The binder covers a patch of human Neuralized-like protein 4 (NEURL4) made of strands and neighboring loops, where hydrophobic side chains lie among polar and charged ones.

Target sequence: TLEFLENHGKNILLSNGNRTATRVASYNQGIVVINQPLVPQLLVQVRIDFLNRQWTSSLVLGVITCAPERLNFPASACALKRAAWLLRGRGVFHNGLKICEKFGPNLDTCPEGTILGLRLDSSGGLHLHVNGVDQGVAVPDVPQPCHALVDLYGQCEQVTIVNP

The starting design, an 80-residue minibinder: SKYRVTIEVEGDPEALKRVALMIRWIAEKLGLKVEIEVKDGKLRITIEGLSEELAKELAEYLKLLAEMWGLKVEVKIEES

Here is the predicted structure of the unmutated complex.
Amino acid sequence: TLEFLENHGKNILLSNGNRTATRVASYNQGIVVINQPLVPQLLVQVRIDFLNRQWTSSLVLGVITCAPERLNFPASACALKRAAWLLRGRGVFHNGLKICEKFGPNLDTCPEGTILGLRLDSSGGLHLHVNGVDQGVAVPDVPQPCHALVDLYGQCEQVTIVNP
Amino acid sequence: SKYRVTIEVEGDPEALKRVALMIRWIAEKLGLKVEIEVKDGKLRITIEGLSEELAKELAEYLKLLAEMWGLKVEVKIEES
């Protein structure tokens, strides 16, 4: 069963059998990680449940390639300088470097109810899905094993794993 | 004035292949030309047309990327 790991950002409260993550304070400290590594047959899907539009930036999606159970998470995912591939706004980032200016939709403008998906293809390419539609390869070769990560940053205050 | 980053990597042949493909992909996404060649048993990758700031950032990033795959790496930045 897909769940968020108990090791998470300090401002996160897990509920709904650890399938719902809520940021209960501030604008950061909201990193959560999916308990199973990505494999080609696995599409991890989360729904944006609650947004606070007072903030200008929203959630970050991505993967980490190190073991997540014992990591000390930084205040935001974009501060990860090692072992992270991230989607933020329309950009793709690796270890703090923006390596693609435009990929997929702007995550900062996704409304409540949007279902965002991450999966690996057989070549290790990382795909983003938006409301069931494959947006293509964001990153062509991600080292494995890797785990999906969501940073409930800024606008994004709650997400739920909605895998069938 | 433009800058050039040259990296030379050596190590496991599969890791060299993966790093070369990733570097080519990154350069394409940034609109940069990349040349990749094998010389003296090492993989030599050259990226041209960089601002000084991007050259420094890219050099550090490529070094870390190669090291992540277990490769030995040397990096040089030159004004071209």
């Amino acid at each position: 069963t897909l769940e968020f790991l108990e090791n998470h950002g300090k401002n996160i409260l897990l509920s709904n059998g650890n399938r719902t993550a809520t940021r209960v304070a501030s604008y950061n400290q909201g990193i959560v990680v999916i308990n199973q590594p990505l494999v080609p047959q696995l599409l991890v899907q989360v729904r944006i449940d609650f947004l606070n539009r007072q903030w200008t930036s929203s959630l970050v999606l991505g993967v980490i390639t190190c073991a997540p159970e014992r990591l000390n998470f930084p205040a935001s995912a974009c501060a990860l300088k090692r072992a992270a591939w991230l989607l933020r706004g329309r950009g793709v980032f690796h270890n703090g470097l923006k390596i693609c200016e435009k990929f997929g939709p702007n995550l900062d403008t996704c409304p409540e109810g949007t279902i965002l998906g991450l999966r690996l293809d057989s070549s290790g390419g990382l795909h983003l899905h938006v409301n069931g539609v494959d947006q293509g390869v964001a990153v062509p070769d991600v080292p494995q094993p890797c785990h999906a990560l969501v940073d409930l940053y800024g606008q994004c205050e709650q997400v739920t794993i909605v895998n069938p | 004035s433009k800058y050039r980053v040259t990296i030379e990597v050596e190590g496991d042949p599969e890791a060299l292949k993966r790093v070369a493909l990733m570097i080519r992909w990154i350069a394409e996404k940034l609109g940069l030309k990349v040349e990749i060649e094998v010389k003296d048993g090492k993989l030599r990758i050259t990226i041209e047309g960089l601002s000084e700031e991007l050259a420094k950032e890219l050099a550090e990033y490529l070094k870390l990327l190669a090291e992540m795959w277990g490769l030995k790496v040397e990096v040089k930045i030159e004004e071209s």

All structures and binding outcomes here are computed, not measured. Each step edits the running best and is compared with it.

What happens on changing the binder's methionine 68 to glutamate, in helix 2?

Prediction: The design ranks far higher and becomes the running best. The starting binder has no reliable placement, whereas Glu68 hydrogen bonds to the target's His94, Asn95 and Ala83 backbone. A carboxylate probably suits this polar spot better than oily methionine does.

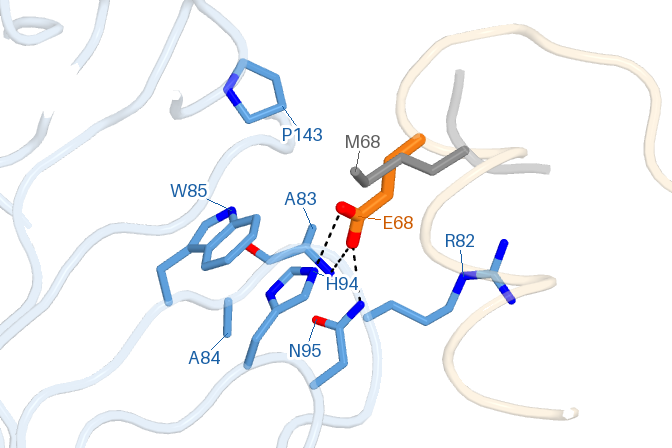
Methionine 68 to glutamate near target Ala83, His94 and Asn95, with the old side chain gray, the new one orange and target residues blue. Dashes in these pictures mark polar contacts in a single prediction; the discussion ignores those that don't recur across predictions.

What about leucine 54 to phenylalanine with glutamate 68 to aspartate, both in helix 2?

Prediction: The rank hardly moves, and neither edit is kept. Phe54 gains contact with target Leu97, while the shorter Asp68 trades glutamate's hydrogen bonds for a salt bridge to target Arg82.

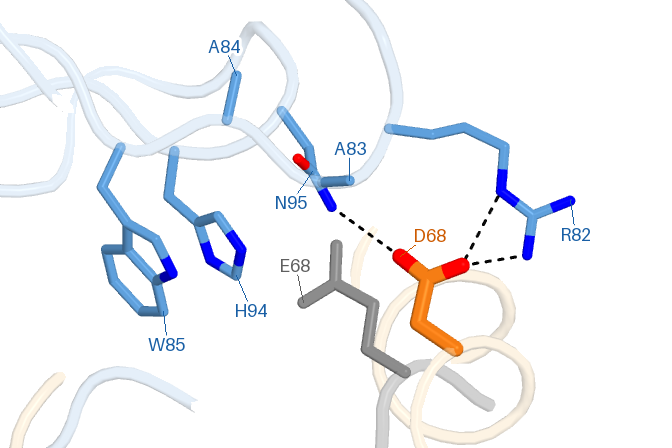
Glutamate 68 to aspartate beside target Arg82, His94 and Asn95.

Suppose glutamate 68 to aspartate comes instead with leucine 64 to methionine, a helical turn away?

Prediction: This is a slightly better predicted binder, and both edits stay. Asp68 pairs with target Arg82 and hydrogen bonds to target Asn95. Met64, like leucine, only grazes the surface.

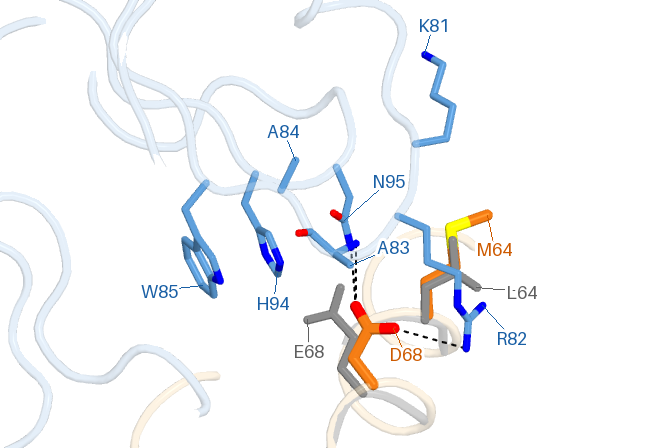
Glutamate 68 to aspartate and leucine 64 to methionine, near target Lys81, Arg82 and Asn95.

How does methionine 64 to leucine fare with tryptophan 69 to phenylalanine, also in helix 2?

Prediction: The design ranks far lower and is dropped. Trp69 rests against target Pro143 beforehand; afterward, the binder cannot be placed with confidence. Losing the broad indole ring is a plausible cause, though that edit is not tested alone.

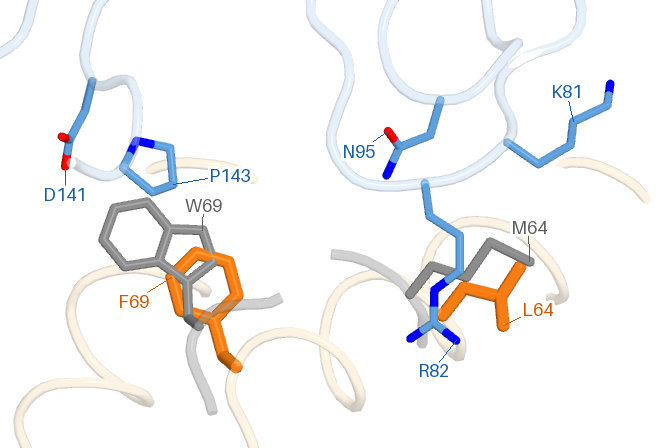
Tryptophan 69 to phenylalanine and methionine 64 to leucine, with target Arg82 and Pro143.

What does methionine 64 to isoleucine do by itself?

Prediction: The design is predicted to bind better and is carried forward. Ile64 packs against target Arg82, which methionine only brushes, perhaps because the branched side chain fits more snugly. Elsewhere, binder Lys29 meets target Ile99, and binder Leu65 leaves target Trp85.

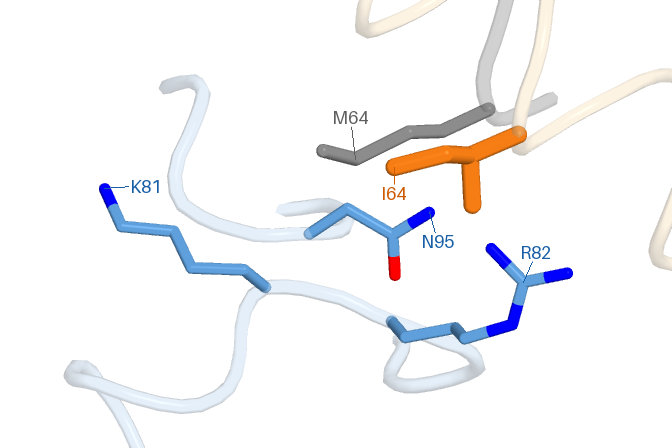
Methionine 64 to isoleucine beside target Lys81, Arg82 and Asn95.

What if arginine 18 to tyrosine and methionine 22 to leucine, in helix 1, accompany isoleucine 64 to leucine?

Prediction: The result is inferior by the score and is set aside. Tyr18 replaces a salt bridge to target Asp141 with a hydrogen bond to its backbone and packing against it and target Pro143. Leu22 keeps target Trp85 but loses target Pro140 and Asp141, and Leu64 loses target Arg82. The binder also shifts, with its Leu30 replacing its Trp25 and Lys29 against target Ile99, so blame is hard to assign.

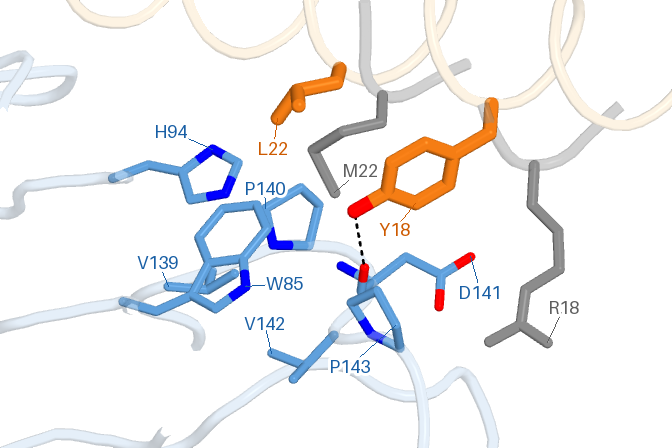
Methionine 22 to leucine and arginine 18 to tyrosine, near target Trp85, Asp141 and Pro143.

And isoleucine 47 to phenylalanine, in strand 3, with isoleucine 64 to leucine?

Prediction: The pair makes a poorer predicted binder and is discarded. Position 47 makes no lasting target contact, and both side chains at 64 lie against target Arg82. The contacts do not explain the decline.

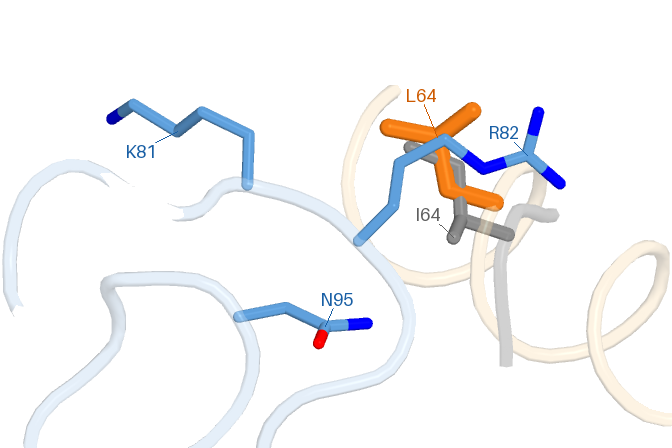
Isoleucine 64 to leucine beside target Lys81, Arg82 and Asn95.

What comes of pairing isoleucine 64 to leucine with leucine 21 to arginine, in helix 1?

Prediction: The design is predicted to bind worse, so the running best stands. Arg21 finds no steady target partner, and Leu64 merely skims target Arg82. Looser packing may contribute.

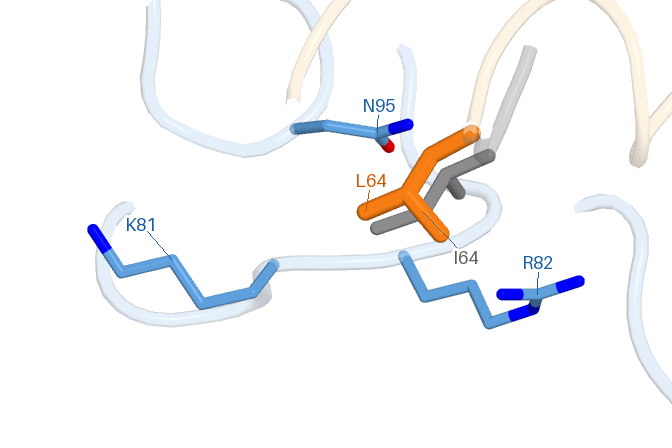
Isoleucine 64 to leucine, with target Lys81, Arg82 and Asn95 nearby.

How about methionine 22 to leucine and leucine 30 to methionine, in helix 1, plus aspartate 68 to glutamate?

Prediction: The combination ranks higher, and all three edits stay. Leu22 contacts target Trp85 and Pro140, and Met30 settles against target Leu97 and Ile99, which leucine scarcely reaches. Glu68 gives up the salt bridge to target Arg82 but hydrogen bonds to target His94 and Asn95 as well as the Ala83 backbone. Binder Glu57 also meets target Leu97. Longer reach at 30 and 68 may help, but their effects are not separated.

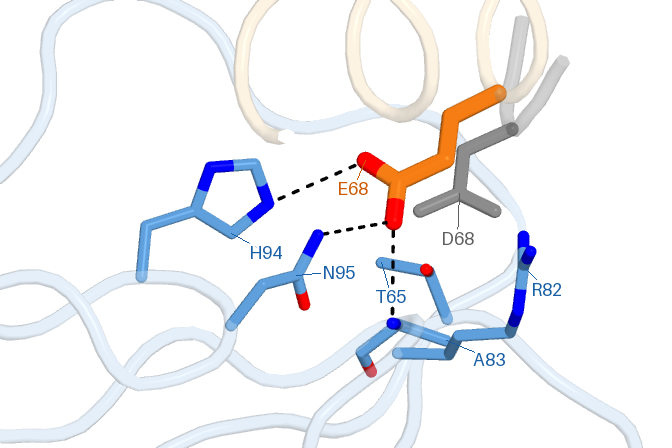
Aspartate 68 to glutamate among target Arg82, Ala83, His94 and Asn95.

Where do arginine 18 to threonine and isoleucine 26 to leucine in helix 1 lead, together with glutamate 68 to lysine and tryptophan 69 to glutamate in helix 2?

Prediction: This design ranks lower, and none of its edits is kept. The binder loses Arg18's salt bridge to target Asp141, Ile26's contact with target Ile99, Glu68's hydrogen bonds and Trp69's packing along target residues 141 to 143. It lands on a different patch, with Thr18 on target Leu13, Leu26 on target Phe50, Glu69 on target Ser15 and Asn16, and Lys68 just brushing that asparagine. Reversing the charge at 68 and removing the ring at 69 probably undermine the original site, though any of the four edits could contribute.

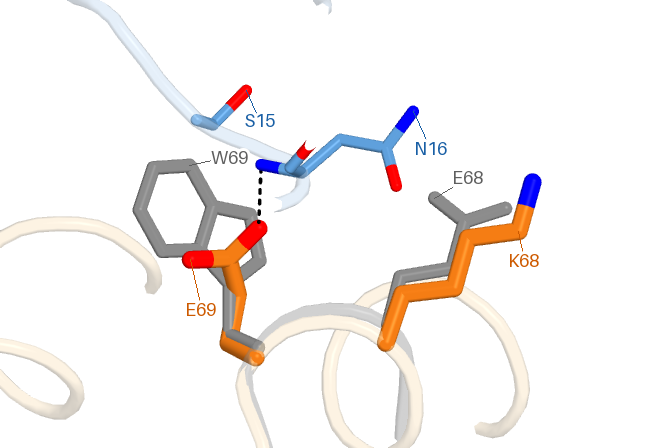
Tryptophan 69 to glutamate and glutamate 68 to lysine near target Ser15 and Asn16, with the old binder laid onto the new pose.

What follows from glutamate 14 to arginine, arginine 18 to tyrosine and leucine 21 to arginine in helix 1, with leucine 58 to methionine and isoleucine 64 to leucine in helix 2?

Prediction: Superior by the score, this becomes the running best. Arg21 takes over the salt bridge to target Asp141, while Tyr18 hydrogen bonds to that residue's backbone and lies against it and target Pro143. Met58 reaches target Leu97, Leu64 loses its packing with target Arg82, and Arg14 has no stable target contact. Tyr18 and Arg21 each appear earlier in lower-ranked designs, so they may work best together, although the accompanying edits differ too.

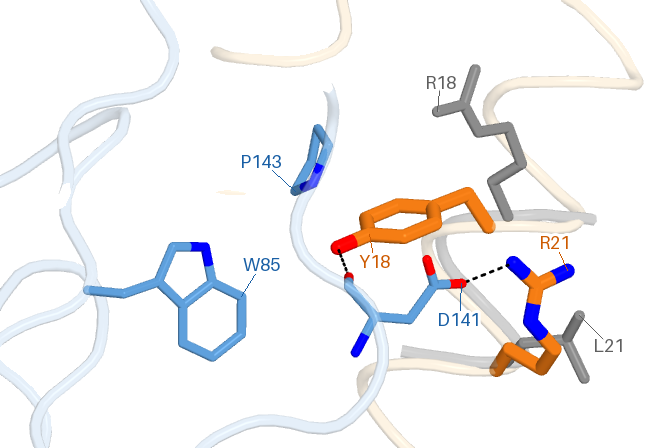
Arginine 18 to tyrosine and leucine 21 to arginine near target Trp85, Asp141 and Pro143, with the old binder laid onto the new pose.

What is the effect of arginine 14 to glutamate with leucine 54 to methionine?

Prediction: Predicted binding is about the same, and the edits are left behind. Neither charge at 14 engages the target, and Met54 skims target Leu97 much as leucine does. Binder Trp25 picks up a contact with target Val139, to no evident benefit.

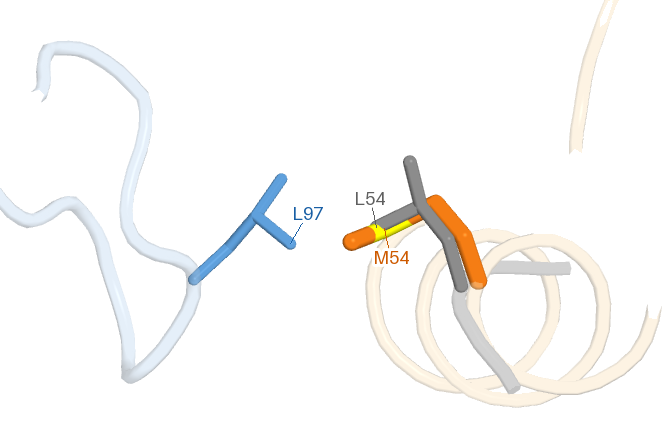
Leucine 54 to methionine beside target Leu97.

How do glycine 31 to arginine in a loop, valine 34 to leucine in strand 2 and glutamate 79 to leucine in strand 4 fare?

Prediction: The design is roughly level with the running best and does not replace it. None of the three positions holds a target contact before or after. Elsewhere, binder Trp25 and Lys29 gain contacts with target Val139 and Ile99, respectively.

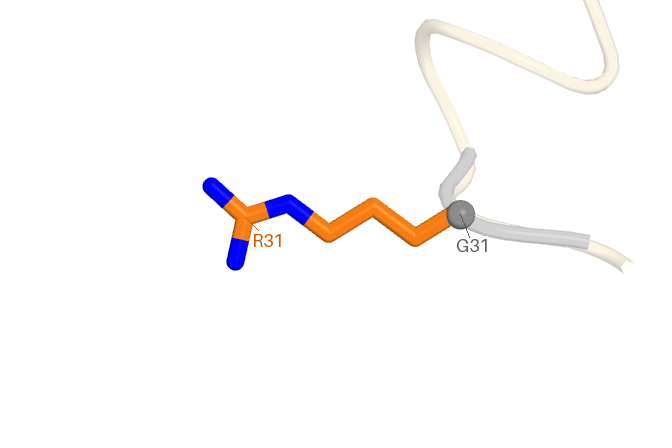
Glycine 31 to arginine, with no target residue close enough to draw.

What about lysine 63 to glutamate, in helix 2, with glutamate 79 to valine?

Prediction: The rank is essentially unchanged, so neither edit is adopted. Old and new side chains alike lack a lasting target partner, which may be why even a charge reversal at 63 matters so little.

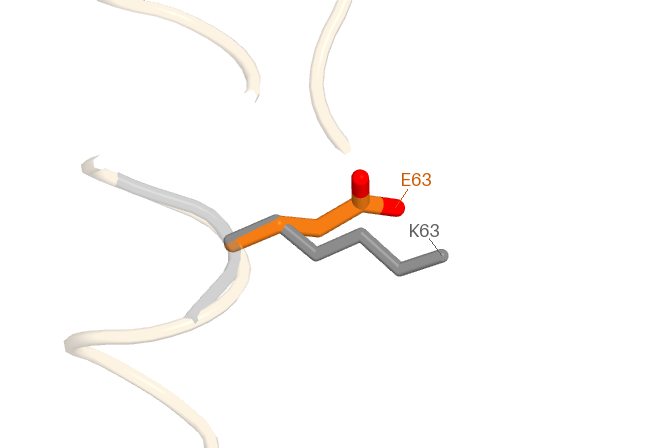
Lysine 63 to glutamate, with no target residue near enough to show.

Suppose the loop edits glycine 31 to arginine and aspartate 40 to glycine join lysine 42 to threonine, in strand 3?

Prediction: This is a comparable predicted binder, and the running best stays as it is. All three edits alter a charge, but at positions that do not consistently touch the target in either design.

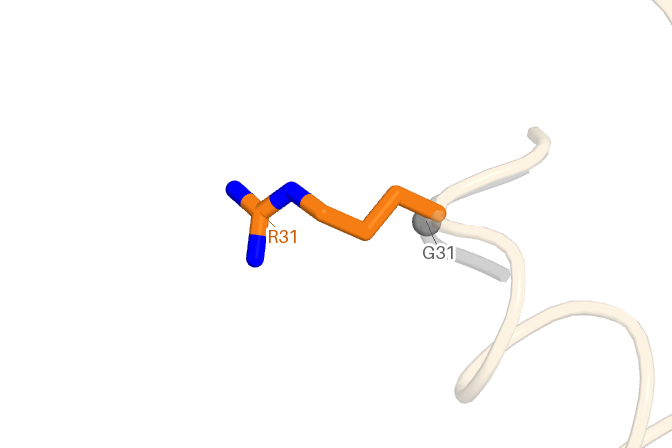
Glycine 31 to arginine, too far from the target for any of its residues to appear.

And arginine 14 to glutamate with valine 34 to leucine?

Prediction: The design is predicted to bind slightly better, and both edits are kept. Neither position has a steady target partner before or after, but binder Trp25 adds contact with target Val139 and binder Lys29 with target Ile99. Those same gains appear in an earlier step with no rise in rank, so they do not clearly explain this small one.

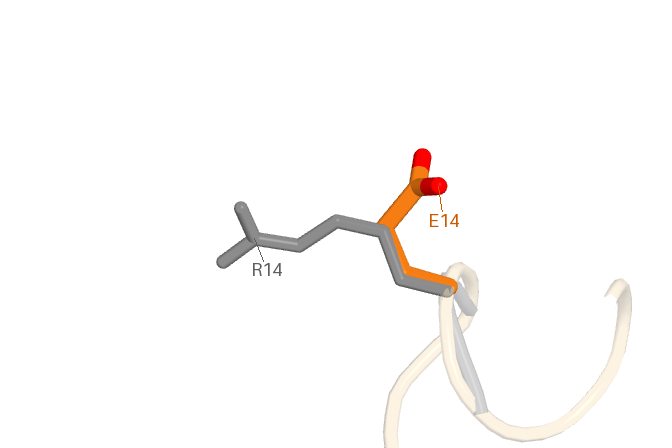
Arginine 14 to glutamate, with no target residue close enough to draw.

That step gives the best design overall, which ranks far higher than the start and has a confidently predicted interface: SKYRVTIEVEGDPEALKYVARLIRWIAEKMGLKLEIEVKDGKLRITIEGLSEELAKEMAEYLKLLAEEWGLKVEVKIEES

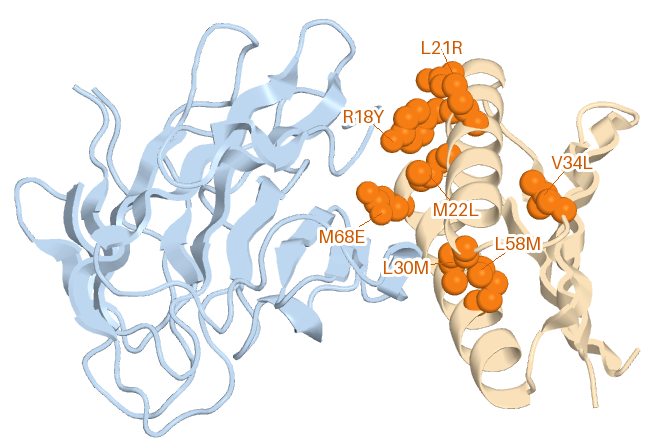
The final complex, with the target pale blue, the binder pale orange and side chains that differ from the start as orange spheres.

The predictions favor a binder that presents two helices to this surface, with hydrophobic packing flanked by polar anchors. On helix 1, Leu22 and Trp25 cover target Trp85, and the tryptophan also reaches target Ile99, Val139 and Pro140. Binder Ile26, Lys29 and Met30 gather around target Ile99. On helix 2, Glu57, Met58 and Tyr61 lie against target Leu97, with the tyrosine also hydrogen bonding to target His94.

The clearest predicted preference is for an acidic side chain at binder position 68, facing the target's Ala83 backbone and Asn95. Glutamate brings a large gain on its own, and aspartate also serves. Beside it, the predictions favor tryptophan at 69 against target Pro143. Target Asp141 appears well matched by a tyrosine at binder position 18, for packing and a backbone hydrogen bond, together with an arginine at 21 for its charge. At binder position 64, isoleucine outranks methionine, although the best design manages with leucine.

Edits away from the interface change little in most of these steps. The changes to avoid, going by the predictions, are removing the acid at 68 and replacing the large ring at 69, with the caveat that the evidence for 69 comes only from combined edits.